Client: This site on a fungal protein-serine/threonine kinase mixes greasy and aromatic side chains with histidines and charged groups. How can a binder cover the oily parts without stranding polar atoms away from water?

The target sequence: MSNYVGIICTKTRVHNVIQEAIDNAKFICQDYYFLSNPPKIELYCPTSLEFPYVPSHLHHMLFELIKNCLRATVELYGEDADSYPPIKVIVASGNEDIAIKISDEGGGISRSALEKVWTYMYTTADNTPDLEDSFDQTDFKAPLAGFGYGLPLSRLYARYFGGDLKIISMENYGTDAYLHLSRLSDSEEPLC

The starting minibinder, 81 residues long: ESARETYEEILEVIRELREEYPDDPYVQELLNILEKIAKETDSIDNLEFILNILKMFLNGKITFAELMNKVFYFVFFRLNR

This is the structural model for those sequences.
């Protein structure tokens, strides 16, 4: 209560919010693929780090990004792999912002496919067949695949508050997502 | 029938919001997302939820940031149930 101004938490416990997103994404991944040994997710974030932000936005952005990493990793190595390369989440804090790097070794995304990631929401009827096979807005392949709106929404929301989301991928190796979040205050809520 | 009426009402509210915020790229982009979701869903419950949050925003009952929060909830939790 005393830490909130509208939807902004002035003392968002970054580590705890990210760990919750990790646990939720890992649970869904493990449930969908029936994994006995899911990919490990290594979180490098000070447990004492507090940052004024919208905790639900942070949670859902991280959930979406980690979900994509898990899907790529399991799909590349198979559901019955003995082990998977770890997904790494590294948080770096500055005075006015934080940067979060989420890295996987899930085989990467071709340059042409990378261009489509951001245009997906404008042409859902013309894009991949996964929306054609499932119209109820839940992903027919799994909760892990989402609706195709998660990455564009995450970037939109980060940018709205002065940050950004960038994806850099190396085909046949993996993908790095860079989430840049700007410190919020009670005066940072933009006008409608 | 009822879903069609709700969908048409969503389009009208979206039209009004686009006119109210013609130069705001964030509002426009979020409206694009909601319009596509409304076009693709056949669930009256989903359509009514979208209509309600859009009306709340149009009538000044919630801010854009609050609308964003409700859209995240809708996409990640209601559509996955």
């Amino acid at each position: 209560m005393s830490n909130y101004v509208g939807i902004i938490c002035t003392k968002t416990r970054v580590h705890n919010v990210i760990q919750e997103a990790i646990d939720n994404a890992k649970f869904i991944c493990q449930d969908y693929y029936f994994l006995s040994n899911p990919p490990k997710i290594e979180l490098y974030c000070p447990t004492s780090l507090e940052f004024p932000y919208v905790p639900s936005h942070l949670h859902h952005m991280l959930f979406e990004l980690i979900k994509n990493c898990l899907r790529a990793t399991v799909e590349l190595y198979g559901e019955d792999a003995d082990s998977y390369p770890p997904i790494k989440v590294i948080v770096a804090s500055g005075n006015e912002d934080i940067a979060i790097k989420i890295s996987d070794e899930g085989g990467g995304i071709s340059r042409s496919a990378l261009e489509k990631v951001w245009t997906y929401m404008y042409t859902t009827a013309d894009n991949t067949p996964d929306l054609e096979d499932s119209f109820d807005q839940t992903d027919f392949k799994a909760p892990l695949a989402g609706f195709g709106y998660g990455l564009p929404l995450s970037r939109l929301y980060a940018r709205y508050f002065g940050g950004d989301l960038k994806i850099i991928s190396m085909e046949n190796y993996g993908t790095d997502a860079y989430l840049h979040l700007s410190r919020l205050s009670d005066s940072e809520e933009p006008l409608c | 029938e009822s879903a069609r009426e709700t969908y048409e009402e969503i389009l009208e509210v979206i039209r009004e919001l686009r006119e109210e915020y013609p130069d705001d790229p964030y509002v426009q982009e979020l409206l694009n997302i909601l319009e596509k979701i409304a076009k693709e869903t056949d669930s009256i419950d989903n359509l009514e939820f979208i209509l309600n949050i859009l009306k709340m925003f149009l009538n000044g009952k919630i801010t854009f940031a609050e609308l964003m929060n409700k859209v995240f909830y809708f996409v990640f939790f209601r559509l996955n149930r």

Consultant: That is a question of both shape and chemistry. Every structure and binding effect here is a computed prediction, with no experiment behind it. We compare each mutant with the incumbent, the best design so far. Substitutions are always in the binder, which faces the target mainly with its second and fourth helices.

Client: Take Ile37 to Val, Phe64 to Tyr and Val75 to Tyr. Ile37 rests on the target's Tyr149, Phe64 on its Tyr160 and Cys192, and Val75 on its Leu153.

Consultant: The mutant is predicted to bind far more weakly, and has no reliable placement. Tyrosine may be too bulky for position 75, but any of the three could be responsible.

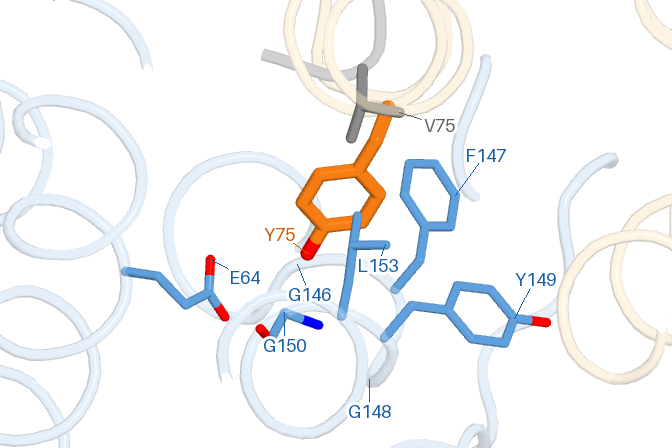
Val75 to Tyr near the target's Tyr149, Gly150 and Leu153, with the old side chain gray, the new one orange and target residues blue. Each close-up shows one of several predicted models, with close polar atoms joined by dashes; some don't hold up in repeat predictions, and the text doesn't count them.

Client: What about Phe57 to Leu? That ring in the third helix touches the target's Cys192.

Consultant: Predicted binding is essentially unchanged, so the starting design stays. Leucine makes no lasting contact, which suggests that this touch on the target's chain end matters little.

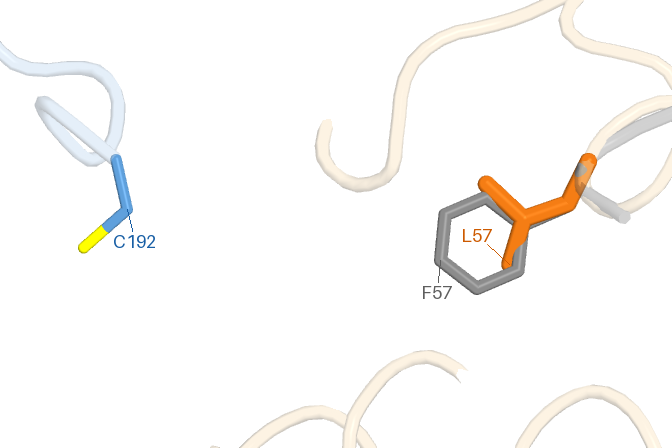
Phe57 to Leu beside the target's Cys192.

Client: And Phe64 to Lys, Phe76 to Asp and Arg81 to Phe? Phe64 lies on the target's Tyr160 and Cys192, and Phe76 on its His60, Phe63, Glu64 and Gly150. Arg81 has no regular partner.

Consultant: A large predicted loss, with no trustworthy arrangement of the complex. Charges replace two packing rings, and Asp76 might repel the target's Glu64, though the effects cannot be separated.

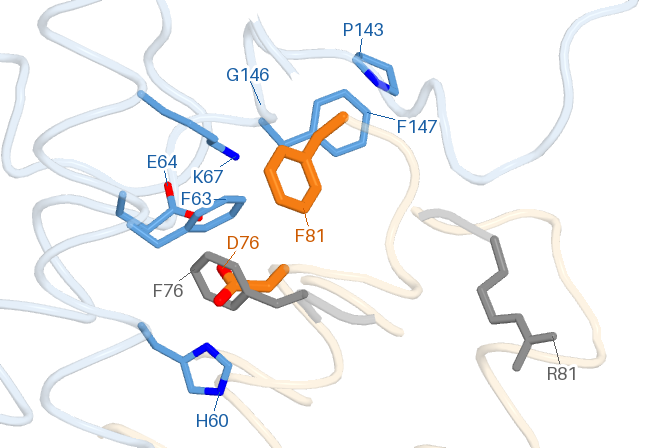
Phe76 to Asp and Arg81 to Phe, with the target's His60, Phe63, Glu64 and Phe147.

Client: Suppose we combine Leu30 to Glu, Phe64 to Leu and Met68 to Phe. Leu30 meets the target's Leu156, and Phe64 its Tyr160 and Cys192. Met68 sits against its His57, Tyr157 and Tyr160, with a backbone hydrogen bond to Tyr157.

Consultant: That is predicted to weaken binding greatly, leaving the pose uncertain. Burying glutamate could be costly, as could forcing a rigid ring into the place of a flexible methionine.

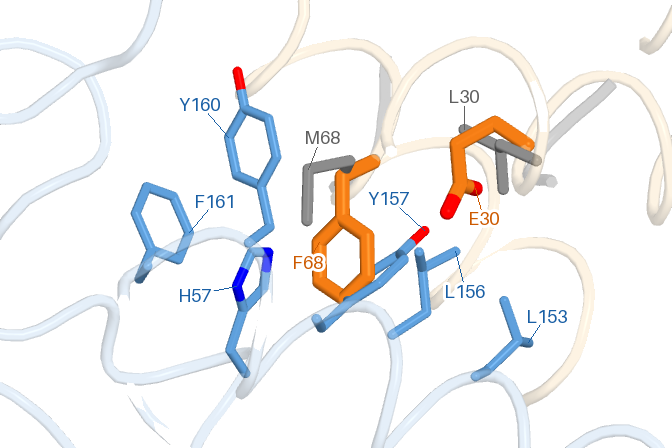
Met68 to Phe and Leu30 to Glu, overlaid on the incumbent's pose near the target's Leu156, Tyr157 and Tyr160.

Client: How does Phe64 to Leu fare alone, given the ring's contacts with the target's Tyr160 and Cys192?

Consultant: It is predicted to bind more weakly. Leucine keeps Tyr160 but loses Cys192, and the binder shifts: its Leu30 reaches the target's Tyr157, and its Ala65 trades Glu189 for Pro190. The broad, flat ring probably seats the helix better.

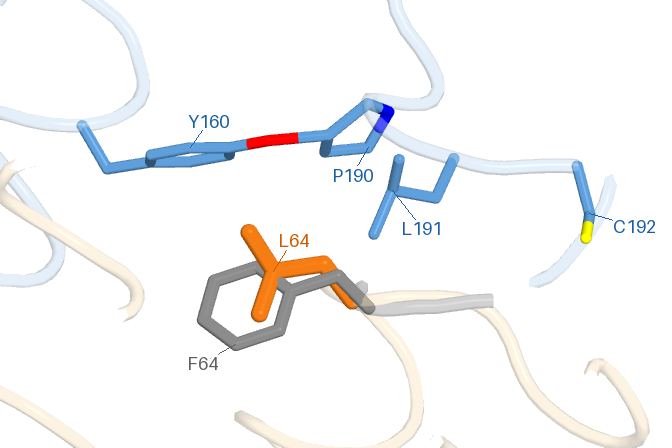
Phe64 to Leu near the target's Tyr160 and Cys192.

Client: Consider Leu30 to Asp, Thr41 to Gln and Leu79 to Phe. Leu30 leans on the target's Leu156, while Thr41 and Leu79 only graze its Phe135 and Phe147, respectively.

Consultant: The predicted loss is large, and no dependable pose emerges. An acid facing a hydrophobic patch is again a suspect, but again it has company.

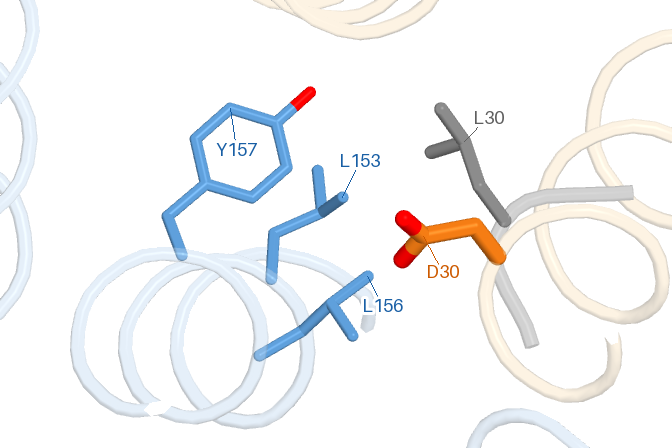
Leu30 to Asp, overlaid on the incumbent's pose beside the target's Leu153, Leu156 and Tyr157.

Client: What of Phe57 to Lys, Phe64 to Tyr and Glu66 to Ser? Both rings touch the target's Cys192, Phe64 also meets its Tyr160, and Glu66 brushes its Ile7.

Consultant: This mutant is predicted to bind much more weakly, with its position unresolved. Both mutants carrying Tyr64 fare badly, so the added hydroxyl may be unwelcome, although neither isolates it.

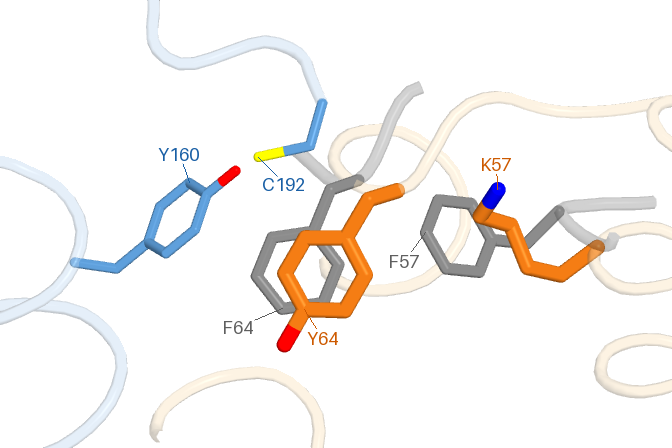
Phe64 to Tyr and Phe57 to Lys near the target's Tyr160 and Cys192.

Client: Now Tyr26 to Leu, Met68 to Trp and Phe72 to Asn. Tyr26 covers the target's Leu156, Arg159 and Tyr160. Met68 meets its His57, Tyr157 and Tyr160, and Phe72 nestles among its His57, His60, Met61, Leu153 and Tyr157.

Consultant: Together they are predicted to weaken binding sharply, and no convincing complex forms. Asparagine probably leaves a hollow where the ring sits, while tryptophan may crowd its neighbours.

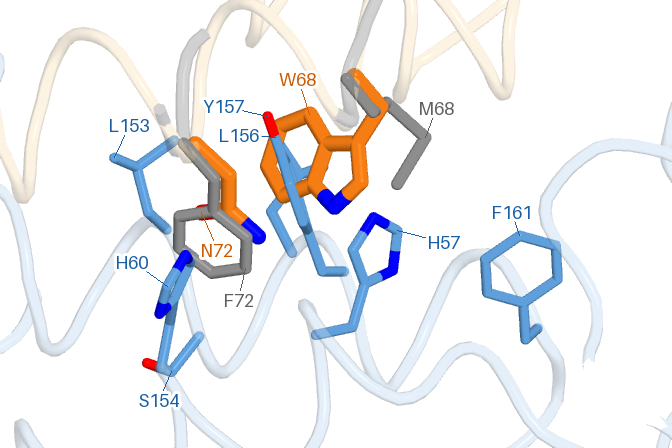
Phe72 to Asn and Met68 to Trp, overlaid on the incumbent's pose by the target's His57, His60, Leu153 and Tyr157.

Client: And Tyr26 to Leu with Asn69 to Leu and Phe76 to Met? Tyr26 lies over the target's Leu156, Arg159 and Tyr160, Asn69 hydrogen-bonds to its Ser56, and Phe76 contacts its His60, Phe63, Glu64 and Gly150.

Consultant: A steep predicted loss, without a settled pose. Losing the ring at 26, as in the previous mutant, is one possible cause, but no contacts are available to explain the result.

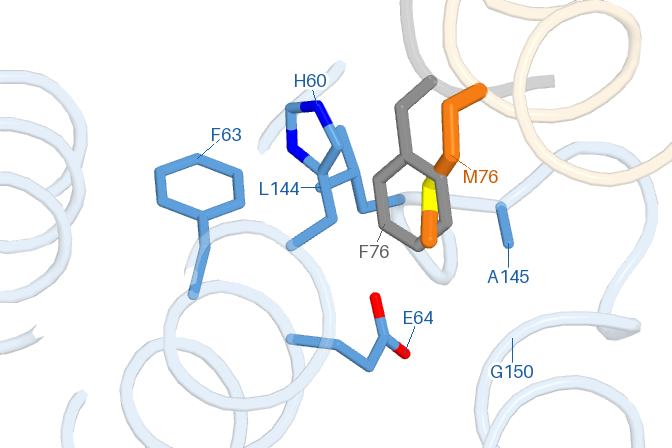
Phe76 to Met near the target's His60, Phe63 and Glu64.

Client: What happens with Thr41 to Ser, in a loop that just skims the target's Phe135?

Consultant: There is no appreciable predicted change, and the incumbent stands. Serine lacks even that faint contact, so threonine's methyl group seems to contribute little.

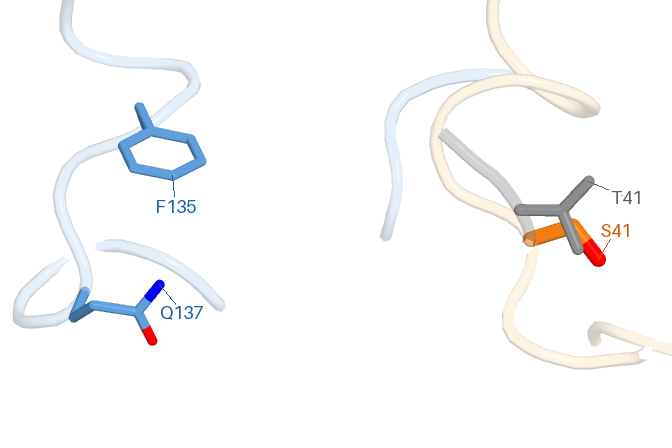
Thr41 to Ser near the target's Phe135 and Gln137.

Client: And Asp42 to Glu next door, where the aspartate has no persistent target contact?

Consultant: Predicted binding stays about level, so it is not adopted. Glutamate finds no partner either, presumably staying in water. Elsewhere, the binder's Lys36 slips off the target's Met121 at no evident cost.

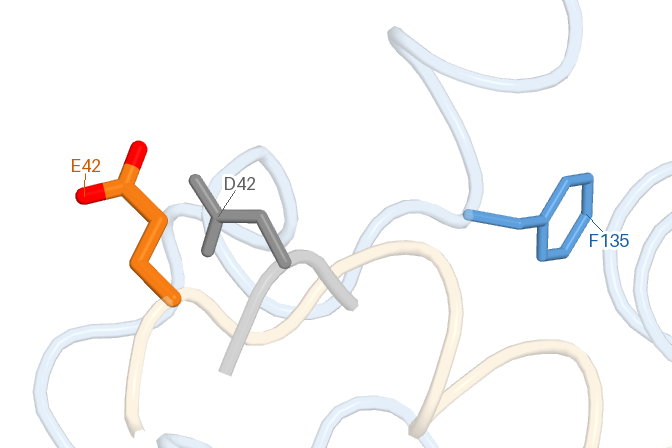
Asp42 to Glu, with the target's Phe135.

Client: How about Leu30 to Tyr by itself, at the contact with the target's Leu156?

Consultant: It is predicted to weaken binding, and the placement becomes doubtful. Taken with the two acids, this suggests that position 30 suits a compact, nonpolar side chain.

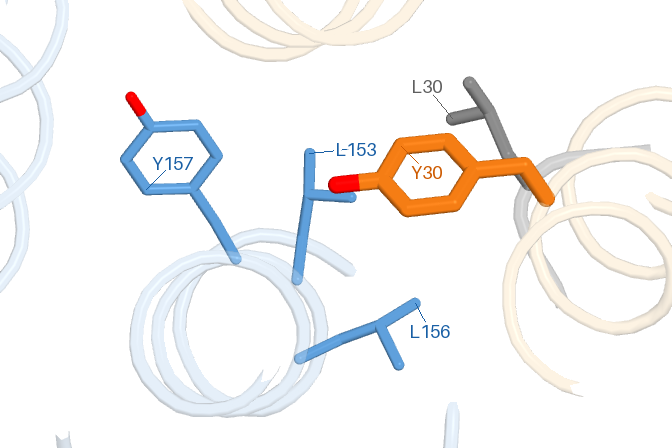
Leu30 to Tyr beside the target's Leu153, Leu156 and Tyr157.

Client: Take Phe76 to Leu, replacing the ring against the target's His60, Phe63, Glu64 and Gly150.

Consultant: This one is predicted to bind more tightly and becomes the incumbent. Leucine keeps those partners except Gly150. The binder's Asn69 gains the target's His57, Phe77 gains Phe63, and Phe72 exchanges His57 for Ser154, while Ala65 leaves Glu189. A smaller, branched hydrophobe may let the helix settle better.

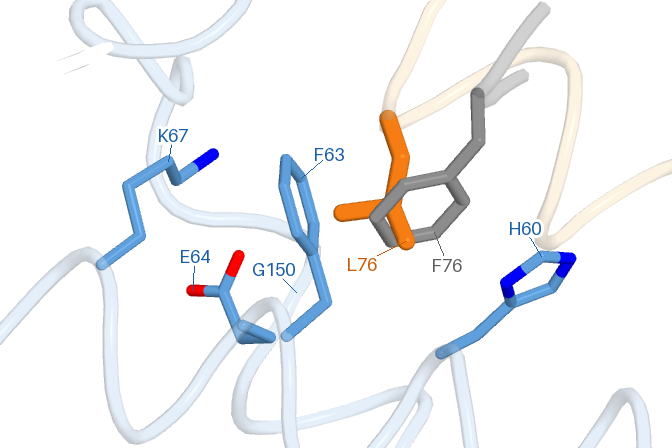
Phe76 to Leu among the target's His60, Phe63, Glu64 and Gly150.

Client: On that background, what do Ala65 to Gln, Asn69 to Met and Tyr73 to Asp do? Ala65 lightly touches the target's Ile7 and His57. Asn69 hydrogen-bonds to its Ser56 and rests on its His57, and Tyr73 has no stable partner.

Consultant: They give a predicted gain, and all three carry forward. Gln65 reaches the target's Ile7, Tyr160 and Phe161, Met69 lies against its Ser56 and His57, and Asp73 hydrogen-bonds to its His60. The pose moves, and the binder's Met68 leaves His57. Wider coverage and a new polar pairing plausibly outweigh the lost bond to Ser56, but the credit belongs to the group.

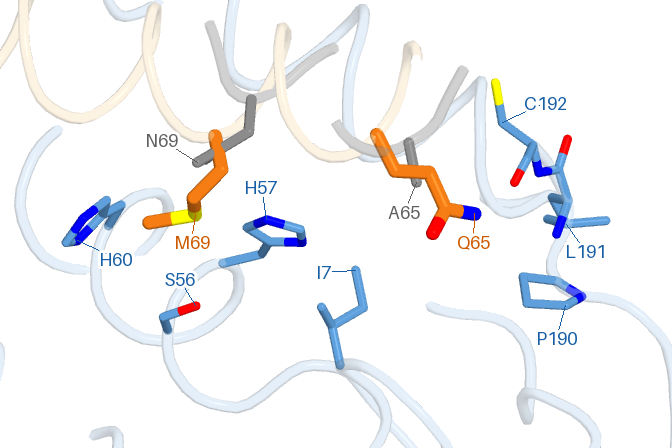
Asn69 to Met and Ala65 to Gln near the target's Ile7, Ser56 and His57.

Client: From there, consider Tyr26 to Phe, Asn32 to Asp and Gln65 to Ala. Tyr26 contacts the target's Leu156, Arg159 and Tyr160, Asn32 grazes its Met121, and Gln65 meets its Ile7, Tyr160 and Phe161.

Consultant: The result is a predicted loss. Phe26 keeps the same partners, Asp32 has none, and Ala65 only skims the target's Ile7, His57 and Tyr160. The binder's Phe72 adds a backbone hydrogen bond to Tyr157, and its Leu76 registers a contact with Phe63, without compensating. Losing glutamine's reach is a likely cause, though it is not isolated.

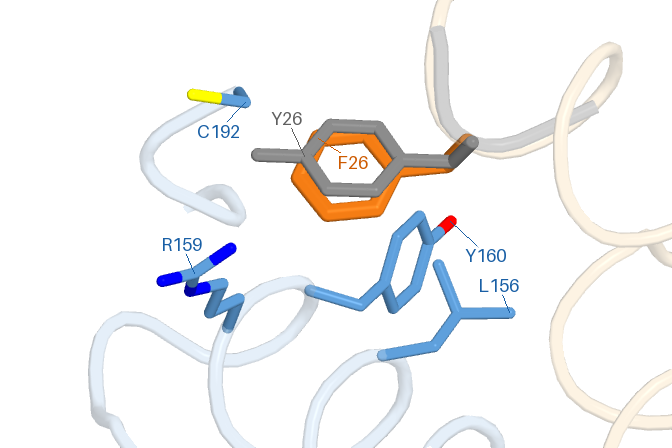
Tyr26 to Phe against the target's Leu156, Arg159 and Tyr160.

Client: Which design comes out best overall?

Consultant: The one with Ala65 to Gln, Asn69 to Met, Tyr73 to Asp and Phe76 to Leu. It is predicted to bind far more tightly than the start, with a confidently modelled interface.

Its sequence: ESARETYEEILEVIRELREEYPDDPYVQELLNILEKIAKETDSIDNLEFILNILKMFLNGKITFQELMMKVFDFVLFRLNR

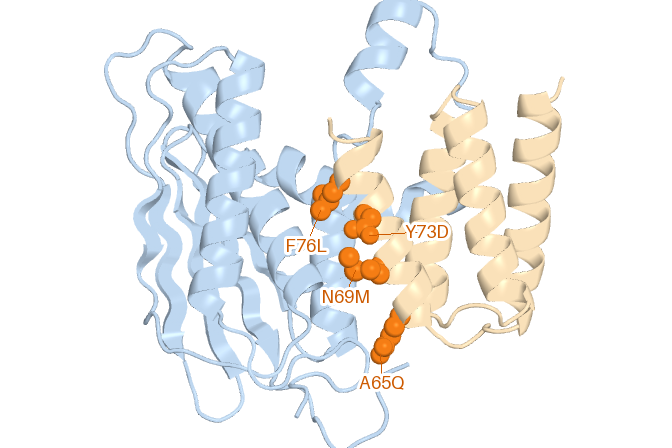
The whole final complex, with the target pale blue, the binder pale orange and side chains that differ from the start as orange spheres.

Client: So what does this target want from a binder?

Consultant: The predictions favor a hydrophobic centre over the target's Leu153, Leu156, Tyr157 and Tyr160. The binder supplies it with rings at 26, 64 and 72, flexible Met68, and aliphatic Leu30, Ile33, Val71 and Val75. Single substitutions support phenylalanine over leucine at 64, leucine over tyrosine at 30, and leucine over phenylalanine at 76.

Around that centre, they favor Gln65, Met69 and Asp73 as a set, the acid pairing with the target's His60. In the final model, the binder's Lys36 and Glu40 also hydrogen-bond to the target's Tyr120, and Glu40 to its Tyr149, though neither is varied. Conservative changes at binder positions 41, 42 and 57 make little predicted difference.

The predictions disfavor charges at 30, 64 or 76, extra bulk at 68 or 75, and loss of the rings at 26 or 72. Those warnings come from combined substitutions, so each is tentative.